# An antibody Fv against a MoaD/ThiS family protein

The starting design is an antibody Fv set against a MoaD/ThiS family protein from Chloroflexota, possibly just one domain of it.

Target: MRPLMSITVEAGGSLKARIVPHLTLKDVPTVGQAIERLRLPPDVALIMLVNGRIAHWTTELQDGDVLQLLPTIGGGAISITTAR

Starting design: VH: DVQLQESGPSLVKPSQTLSLTCSVTGDSISDDQWSWIRKFPGNRLEYMGYVPYDNPPVYNPSLKSRISITRDTSKNQYYLDLNSVTTEDTATYYCANRYADYWGQGTLVTVSA VL: DIVLTQSPATLSVTPGNSVSLSCRASQSVESFFHWYQQKSHESPRLLIKYASTLESGIPSRFRGRGRGTRFRLSINSVETEDFGMYFCQQDYGLILTFGGGTKLEIK

Structure prediction before any mutation:
């Protein structure tokens, strides 16, 4: 039996309206997999942080990690559609 | 593919608790967020609430004191309890995932003396 | 609450003609906006997600447009299977809301 891994999602900006504070996700080994579970529109531009550090779609997640998602108005974010 | 099936009584008396079950097949209920939606006579749809993964349920404020949504992962089912019903709670009740991508077939519940 | 107002309430059309339906949101929902079809005695069926993305298996005669507060669903060359109710829906907030519906019926 594999131990469950669990992360916390912290949404910012307009995403706070649709993602509960401190949302727990289990068994999401990468940032990309966590984002797919959140069913975000393909054109949402995000800054993604894991434990306060810049992250990417392929960044691995570990038990207890905090994933922050911050929508942007401008550049410097990875689009969900381009990350695929 | 994921399938949802509502079950429970079709007739409930006023002041009683309406209790429904949603049975989920084709996916584990641990892998999504799950909701209840109802359709009143006259075609008005109301999102009643949802349970996000292992997080506490989120309820429509219009129902907050009367509604409970719970789940049982061992049975792959989740539940609706709506307390103190009146005839205004007569509706077709649907289970669905959080974002309403897929819906059950719906079950009509009539609240009548 | 985010209120969605659909117009018209009823739309009568001869098969082969094209139609457009409107939905207005009381505040911006960005692209967190979807269209559903419901035929008699069936469950709602997702047609268009994120305002403009066609759900798998939905015919290309359906097209959605809009962002923010104003949204439209178009059906090019209506077929007899298209008659029924159409609902808009937002998931911008935690609690989803639906429009009051547009009935598409044969003229």
């Amino acid at each position: 039996m594999r131990p469950l891994m669990s992360i916390t999602v912290e949404a910012g900006g307009s995403l706070k309206a649709r993602i509960v504070p401190h949302l727990t996700l289990k068994d999401v080994p990468t940032v990309g997999q966590a984002i797919e579970r959140l069913r975000l529109p393909p054109d949402v531009a995000l800054i993604m942080l894991v434990n306060g550090r810049i992250a990417h779609w392929t960044t691995e997640l570990q038990d207890g990690d905090v994933l922050q998602l911050l929508p942007t108005i401008g550049g410097g974010a990875i689009s969900i559609t381009t990350a695929r | 593919d994921v399938q949802l099936q509502e079950s429970g009584p079709s007739l409930v008396k006023p002041s009683q608790t309406l209790s429904l079950t949603c049975s989920v097949t084709g996916d584990s209920i641990s892998d999504d967020q799950w909701s209840w939606i109802r359709k009143f006579p006259g075609n008005r749809l109301e999102y009643m609430g949802y349970v996000p993964y292992d997080n506490p349920p989120v309820y429509n404020p219009s129902l907050k004191s009367r509604i409970s949504i719970t789940r049982d992962t061992s049975k792959n089912q989740y539940y609706l309890d709506l307390n103190s019903v009146t005839t205004e709670d007569t509706a077709t009740y649907y289970c669905a995932n959080r974002y309403a991508d897929y819906w059950g077939q719906g079950t009509l519940v009539t609240v009548s003396a | 609450d985010i209120v969605l107002t659909q117009s018209p309430a009823t739309l009568s059309v001869t098969p082969g003609n094209s139609v457009s339906l409107s939905c207005r949101a009381s505040q911006s929902v960005e692209s967190f906006f979807h269209w559903y079809q419901q035929k008699s005695h069936e469950s709602p069926r997702l047609l268009i997600k994120y305002a403009s993305t066609l759900e798998s298996g939905i015919p290309s005669r359906f097209r959605g447009r809009g962002r923010g507060t104003r949204f439209r669903l178009s059906i090019n060359s209506v077929e007899t299977e298209d008659f029924g109710m159409y609902f808009c829906q937002q998931d911008y907030g935690l609690i989803l809301t639906f429009g009051g519906g547009t009935k598409l019926e044969i003229k």

The prefixes H: and L: mark the binder's heavy and light chains, each numbered sequentially, and unprefixed residues belong to the target. The structures are all models, so every effect on binding is a prediction.

CDR-H2 lies along the target's strand from Leu23 to Lys26. CDR-H3 and the light chain gather around Arg18, Arg39 and the loop holding Pro41, while L:Leu94 rests against Ala17 through Val20. Each round is compared with the reference, the best design up to that point.

## The CDR-H1 edge and the Pro41 loop

Round 1 changes H:aspartate 31 to tyrosine. The aspartate only grazes Arg37. With tyrosine in place, the binder is predicted to outperform the starting design, and it becomes the reference. The ring packs against Leu4 and Asp27, probably reaching surface that the short aspartate cannot.

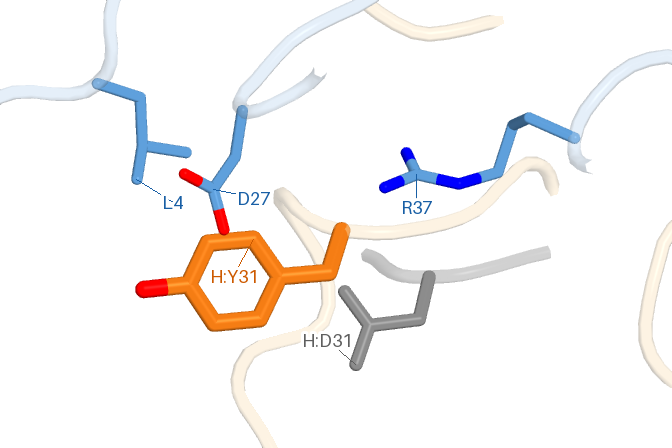
H:Aspartate 31 to tyrosine, with the old side chain in gray, the new one in orange and the target's Leu4, Asp27 and Arg37 in blue. Here and below, any dashes link polar atoms that lie close in one sampled model; the description keeps to bonds found in a majority of the models.

Round 2 changes L:tyrosine 50 to arginine. This CDR-L2 tyrosine lies across Arg39 through Pro42 and hydrogen-bonds to the Arg39 backbone. Here the substitution lowers predicted binding. Arginine keeps only the Pro41 contact. A flat ring likely suits this proline-rich loop better than a flexible, positive side chain near Arg39.

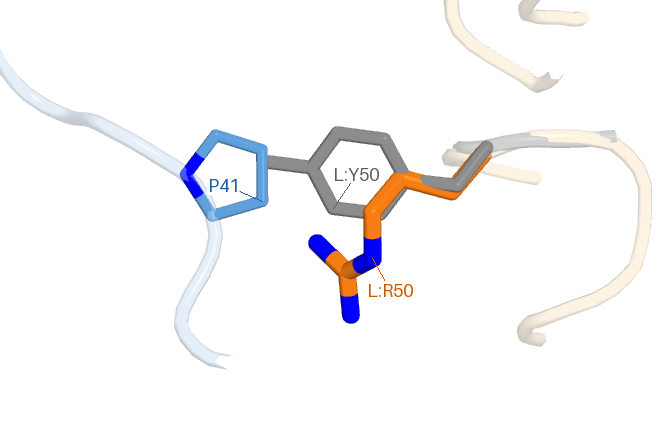
L:Tyrosine 50 to arginine beside Pro41, with the old binder laid onto the new pose.

## Around Arg18 and Arg39

Round 3 changes L:serine 31 to threonine and L:aspartate 91 to glycine. The serine brushes Pro41 and Asp43, while the aspartate holds Arg18 through a salt bridge and a backbone hydrogen bond. In silico, the pair should lower affinity. Threonine finds no steady contact and glycine hardly meets Arg18. The lost charge pair is a plausible cause, though this round cannot separate the substitutions.

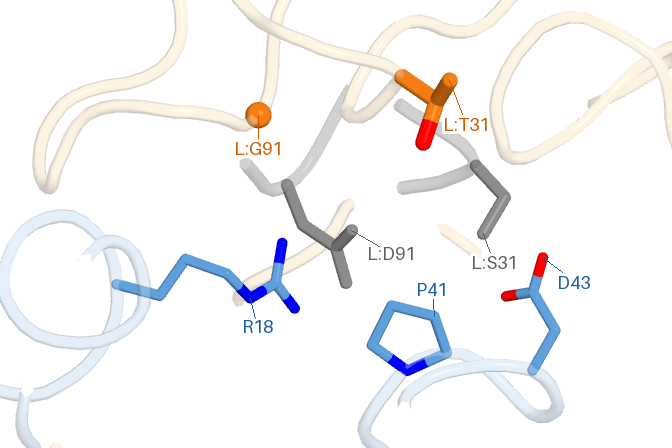
L:Aspartate 91 to glycine and L:serine 31 to threonine, with Arg18, Pro41 and Asp43.

Round 4 combines H:aspartate 32 to glutamine, at a position just touching Arg39, with L:aspartate 91 to glycine, at Arg18's partner. Grafting both onto the reference loosens its modeled grip. Glutamine stays marginal, and glycine keeps the backbone hydrogen bond without the salt bridge. Both remove negative charge near arginines, so either could contribute.

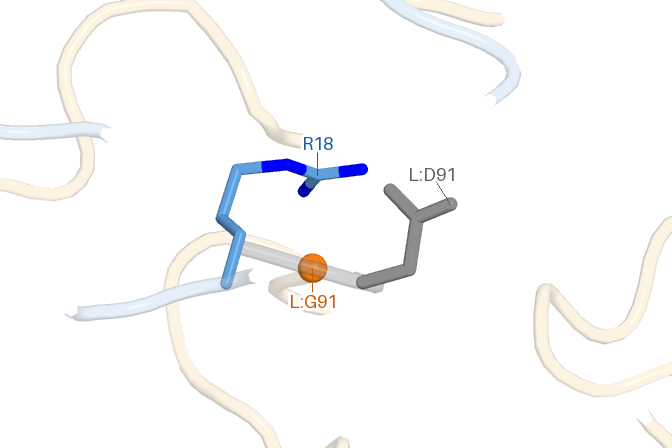
L:Aspartate 91 to glycine beside Arg18.

Round 5 changes H:arginine 98 to asparagine. The CDR-H3 arginine hydrogen-bonds to the backbone of Arg18. With asparagine in place, the binder is predicted to underperform the reference by a wide margin. The new residue has no stable contact with the target, probably because it is too short to reach that backbone.

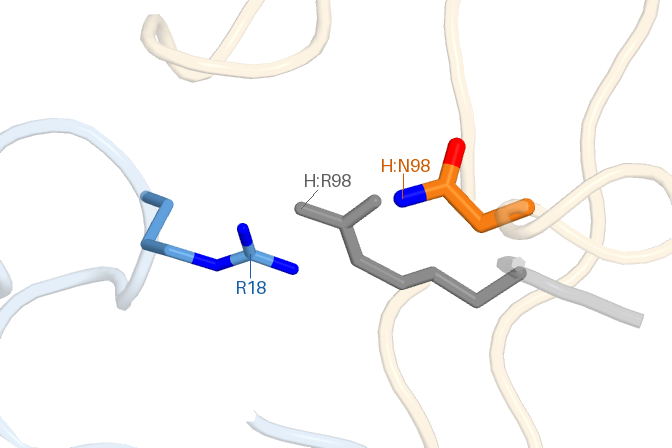
H:Arginine 98 to asparagine beside Arg18.

Round 6 changes H:aspartate 101, which forms a salt bridge with Arg39, to tryptophan. Here the substitution keeps predicted binding about steady, and the reference stays. Tryptophan packs against Arg39, and L:Tyr50 gains a hydrogen bond to the Leu40 backbone. Aromatic rings often pair well with arginine, which may offset the missing salt bridge.

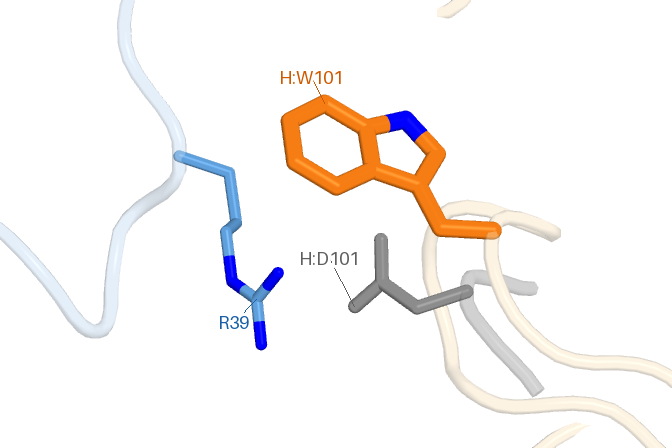
H:Aspartate 101 to tryptophan beside Arg39.

## CDR-H2 and CDR-H1

Round 7 changes H:asparagine 55 to arginine and L:tyrosine 92 to phenylalanine. The asparagine packs on Val20 and Leu23 and hydrogen-bonds to the backbone of His22 and Thr24; the tyrosine rests on Ala17. In silico, the combination should lower affinity. Arginine engages only His22, phenylalanine skims Ala17 and Arg18, and H:Asp54 loses its salt bridge with Lys26. The long arginine may disturb CDR-H2, but its share of the loss is uncertain.

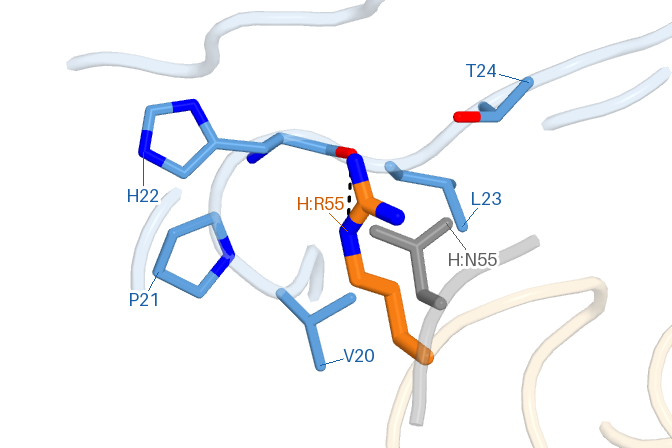
H:Asparagine 55 to arginine along Val20 through Thr24.

Round 8 changes H:tyrosine 31, packed against Leu4 and Asp27, to threonine. Grafting this onto the reference weakens its predicted hold. Threonine only grazes Arg37, just as the original aspartate does. Both short residues miss the surface that tyrosine covers, suggesting that reach matters here.

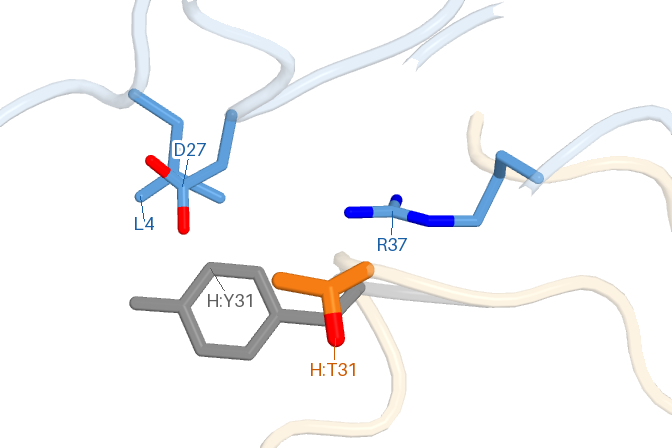
H:Tyrosine 31 to threonine, with Leu4, Asp27 and Arg37.

Round 9 changes H:aspartate 32, in faint contact with Arg39, to glutamate. With glutamate in place, the binder is expected to roughly match the reference, which is retained. The longer acid forms a salt bridge with Arg39, but H:Arg98 now sits close to the similarly charged Arg18. Attraction and repulsion may cancel.

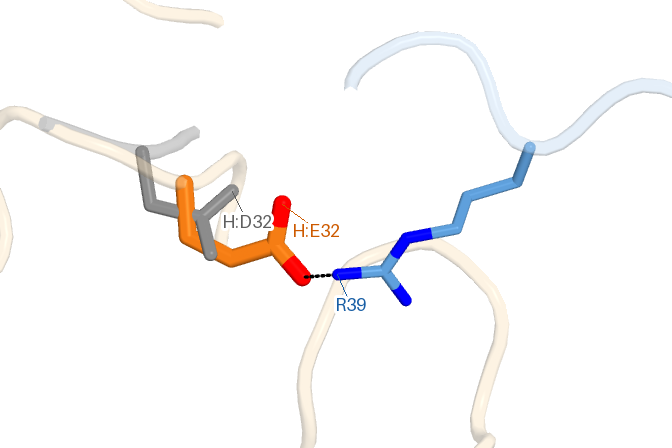
H:Aspartate 32 to glutamate beside Arg39.

## CDR-L1 and CDR-L3

Round 10 changes L:phenylalanine 32 to arginine. The ring packs against Arg18, Leu40 and Pro41. Here the substitution sharply lowers predicted binding. The model cannot place this binder with confidence, so its contacts are unknown. Putting a positive charge beside Arg18, in place of a ring covering nonpolar surface, is plausibly costly.

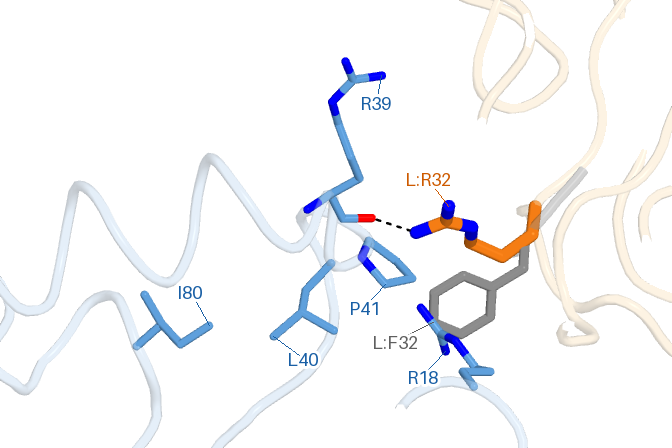
L:Phenylalanine 32 to arginine, with Arg18, Arg39, Leu40, Pro41 and Ile80.

Round 11 changes L:glycine 93, which lightly touches Ala17 and Arg18, to asparagine. In silico, this should raise affinity, and the design becomes the reference. Asparagine touches the target just as lightly, so its own contacts do not explain the gain. Elsewhere, H:Tyr99 gains a hydrogen bond to Arg39 as L:Tyr50 loses one, L:Ser31 packs on Pro41, and L:Phe32 reaches Val44. Replacing a flexible glycine may steady CDR-L3.

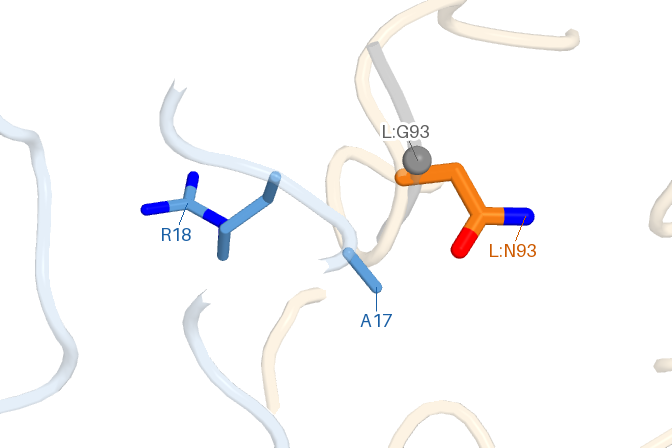
L:Glycine 93 to asparagine, with Ala17 and Arg18.

Round 12 changes L:aspartate 91 to glycine on its own. In the current reference, the aspartate forms salt bridges with both Arg18 and Arg39, besides its backbone hydrogen bond to Arg18. Grafting glycine here greatly loosens the modeled grip. Both salt bridges vanish, leaving only a glancing contact with Arg18. This isolates the cost of the substitution and suggests that it also contributes in rounds 3 and 4.

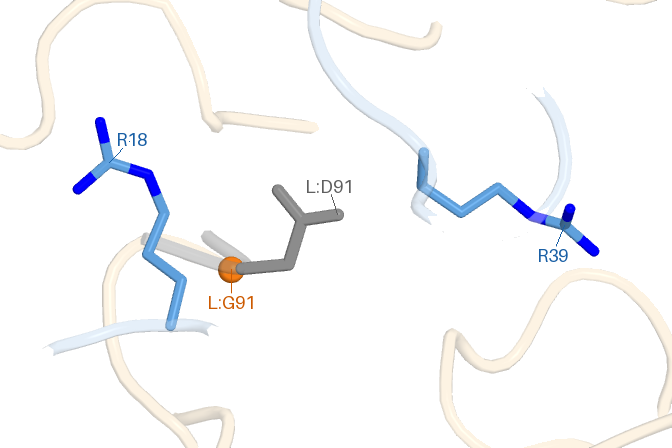
L:Aspartate 91 to glycine, with Arg18 and Arg39.

Round 13 changes H:tyrosine 50, which brushes Val20, to tryptophan, and L:aspartate 91, which bridges both arginines, to glutamate. With these in place, the binder is predicted to underperform the reference. Tryptophan packs on Val20, and glutamate holds Arg18 but loses Arg39. The longer acid may fit less well, or the larger ring may shift the pose; neither is tested alone.

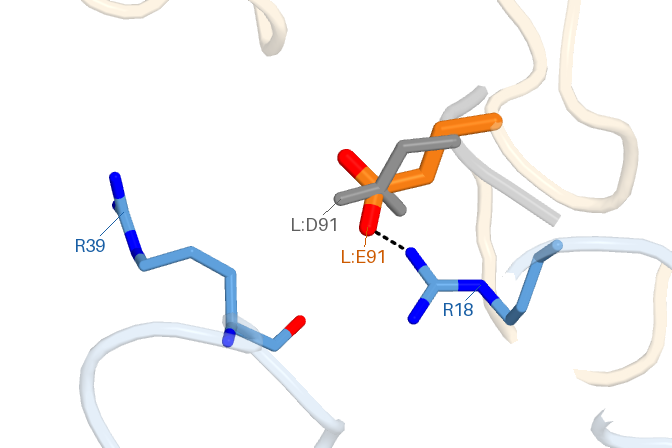
L:Aspartate 91 to glutamate, with Arg18 and Arg39.

Round 14 starts from the same contacts, changing H:tyrosine 50 to glutamine and L:aspartate 91 to glycine. Here the pair lowers predicted binding steeply. Glutamine makes no lasting contact and glycine scarcely meets Arg18. H:Asp32 picks up a salt bridge with Arg39, apparently without compensating. Glycine alone gives a large predicted drop, so the glutamine's effect remains unclear.

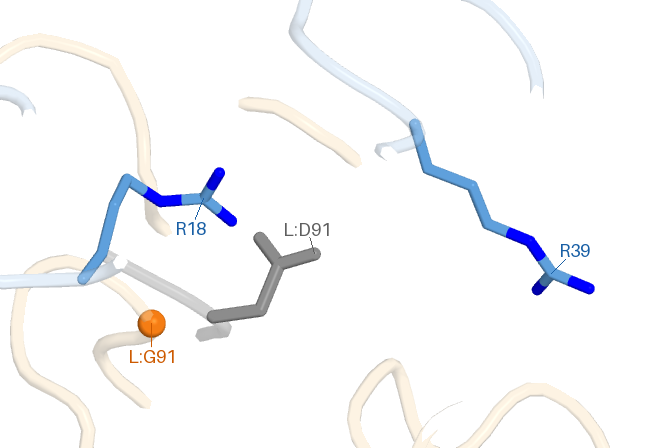
L:Aspartate 91 to glycine, shown against Arg18 and Arg39.

Round 15 changes L:glutamine 89, at the fringe of Arg39, to threonine. In silico, this should leave affinity about the same, and it is not carried forward. Threonine makes no steady contact, and H:Tyr99 loses its hydrogen bond to Arg39. Neither contact seems to bear much load.

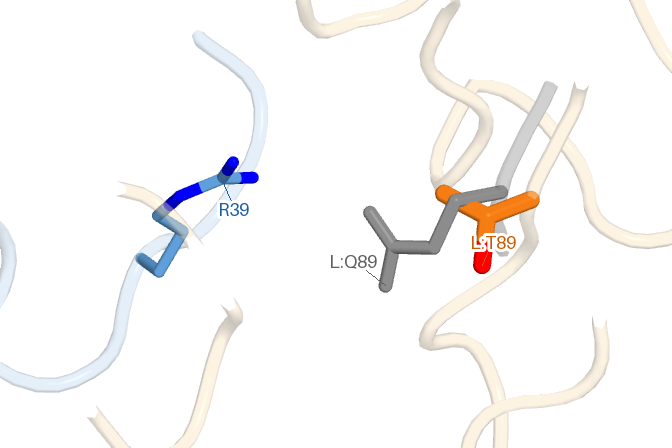
L:Glutamine 89 to threonine beside Arg39.

## The His22 backbone and the arginine pair

Round 16 changes H:asparagine 55 to isoleucine. The asparagine now hydrogen-bonds to the backbone of Pro21, His22 and Thr24 while packing on Val20 and Leu23. Grafting isoleucine onto the reference greatly weakens its predicted hold. The packing survives, but the hydrogen bonds disappear. Isoleucine probably covers polar backbone groups without offering them a partner.

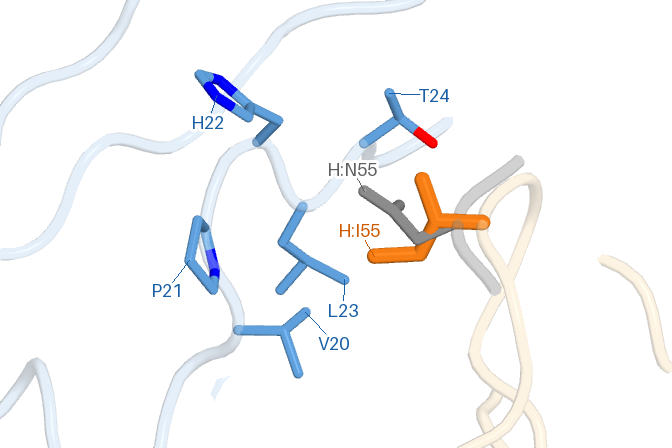
H:Asparagine 55 to isoleucine along Val20 through Thr24.

Round 17 changes H:aspartate 101 to glutamate and L:tyrosine 92 to lysine. The aspartate pairs with Arg39, and the tyrosine by now only skims Ser14, Ala17 and Arg18. With both in place, the binder is predicted to outperform the reference and replaces it. Glutamate keeps the salt bridge and adds packing on Arg39, while lysine stays peripheral. The extra packing could explain the gain, but neither substitution can take sole credit.

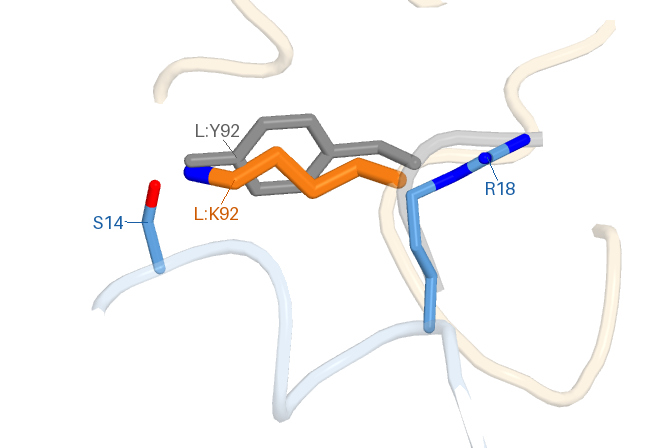
L:Tyrosine 92 to lysine, with Ser14 and Arg18.

## What the target wants

The best design overall carries H:Tyr31, H:Glu101, L:Lys92 and L:Asn93. Its interface is modeled with confidence, and it is predicted to bind far better than the starting design.

Final design: VH: DVQLQESGPSLVKPSQTLSLTCSVTGDSISYDQWSWIRKFPGNRLEYMGYVPYDNPPVYNPSLKSRISITRDTSKNQYYLDLNSVTTEDTATYYCANRYAEYWGQGTLVTVSA VL: DIVLTQSPATLSVTPGNSVSLSCRASQSVESFFHWYQQKSHESPRLLIKYASTLESGIPSRFRGRGRGTRFRLSINSVETEDFGMYFCQQDKNLILTFGGGTKLEIK

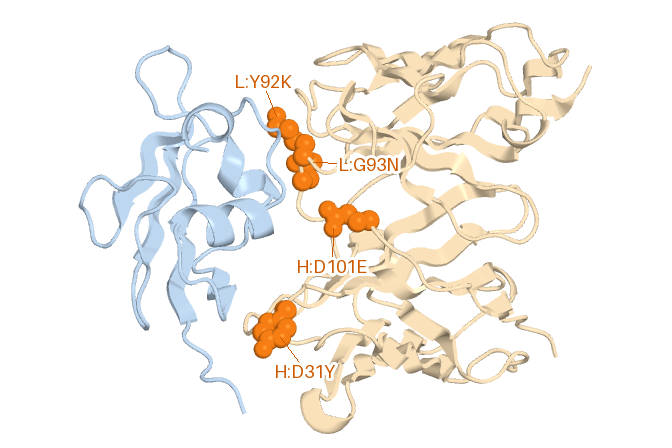
The final complex, with the target in pale blue, the binder in pale orange and side chains that differ from the start as orange spheres.

The predictions favor a binder built around Arg18 and Arg39, with aspartate at L:91 and a long hydrogen-bond donor, H:Arg98, reaching the Arg18 backbone. Position H:101 is more forgiving, accepting an acid or tryptophan against Arg39. Along the target's backbone from His22 to Thr24, they favor the compact, polar H:Asn55.

They also favor aromatic rings at L:32 and L:50 over Leu40 and Pro41, and tyrosine at H:31, which ends up packing on Asp27 and hydrogen-bonding to Arg2. Asparagine is preferred to glycine at L:93, perhaps for loop shape. H:Tyr53, H:Asp54 and L:Leu94 hold their places in the interface but are never varied.

The substitutions to avoid, by these predictions, are arginine in place of the light-chain rings, short side chains at H:31 or H:98, loss of the acid at L:91, and a nonpolar residue such as isoleucine at H:55, where the target's backbone appears to need a hydrogen-bonding partner.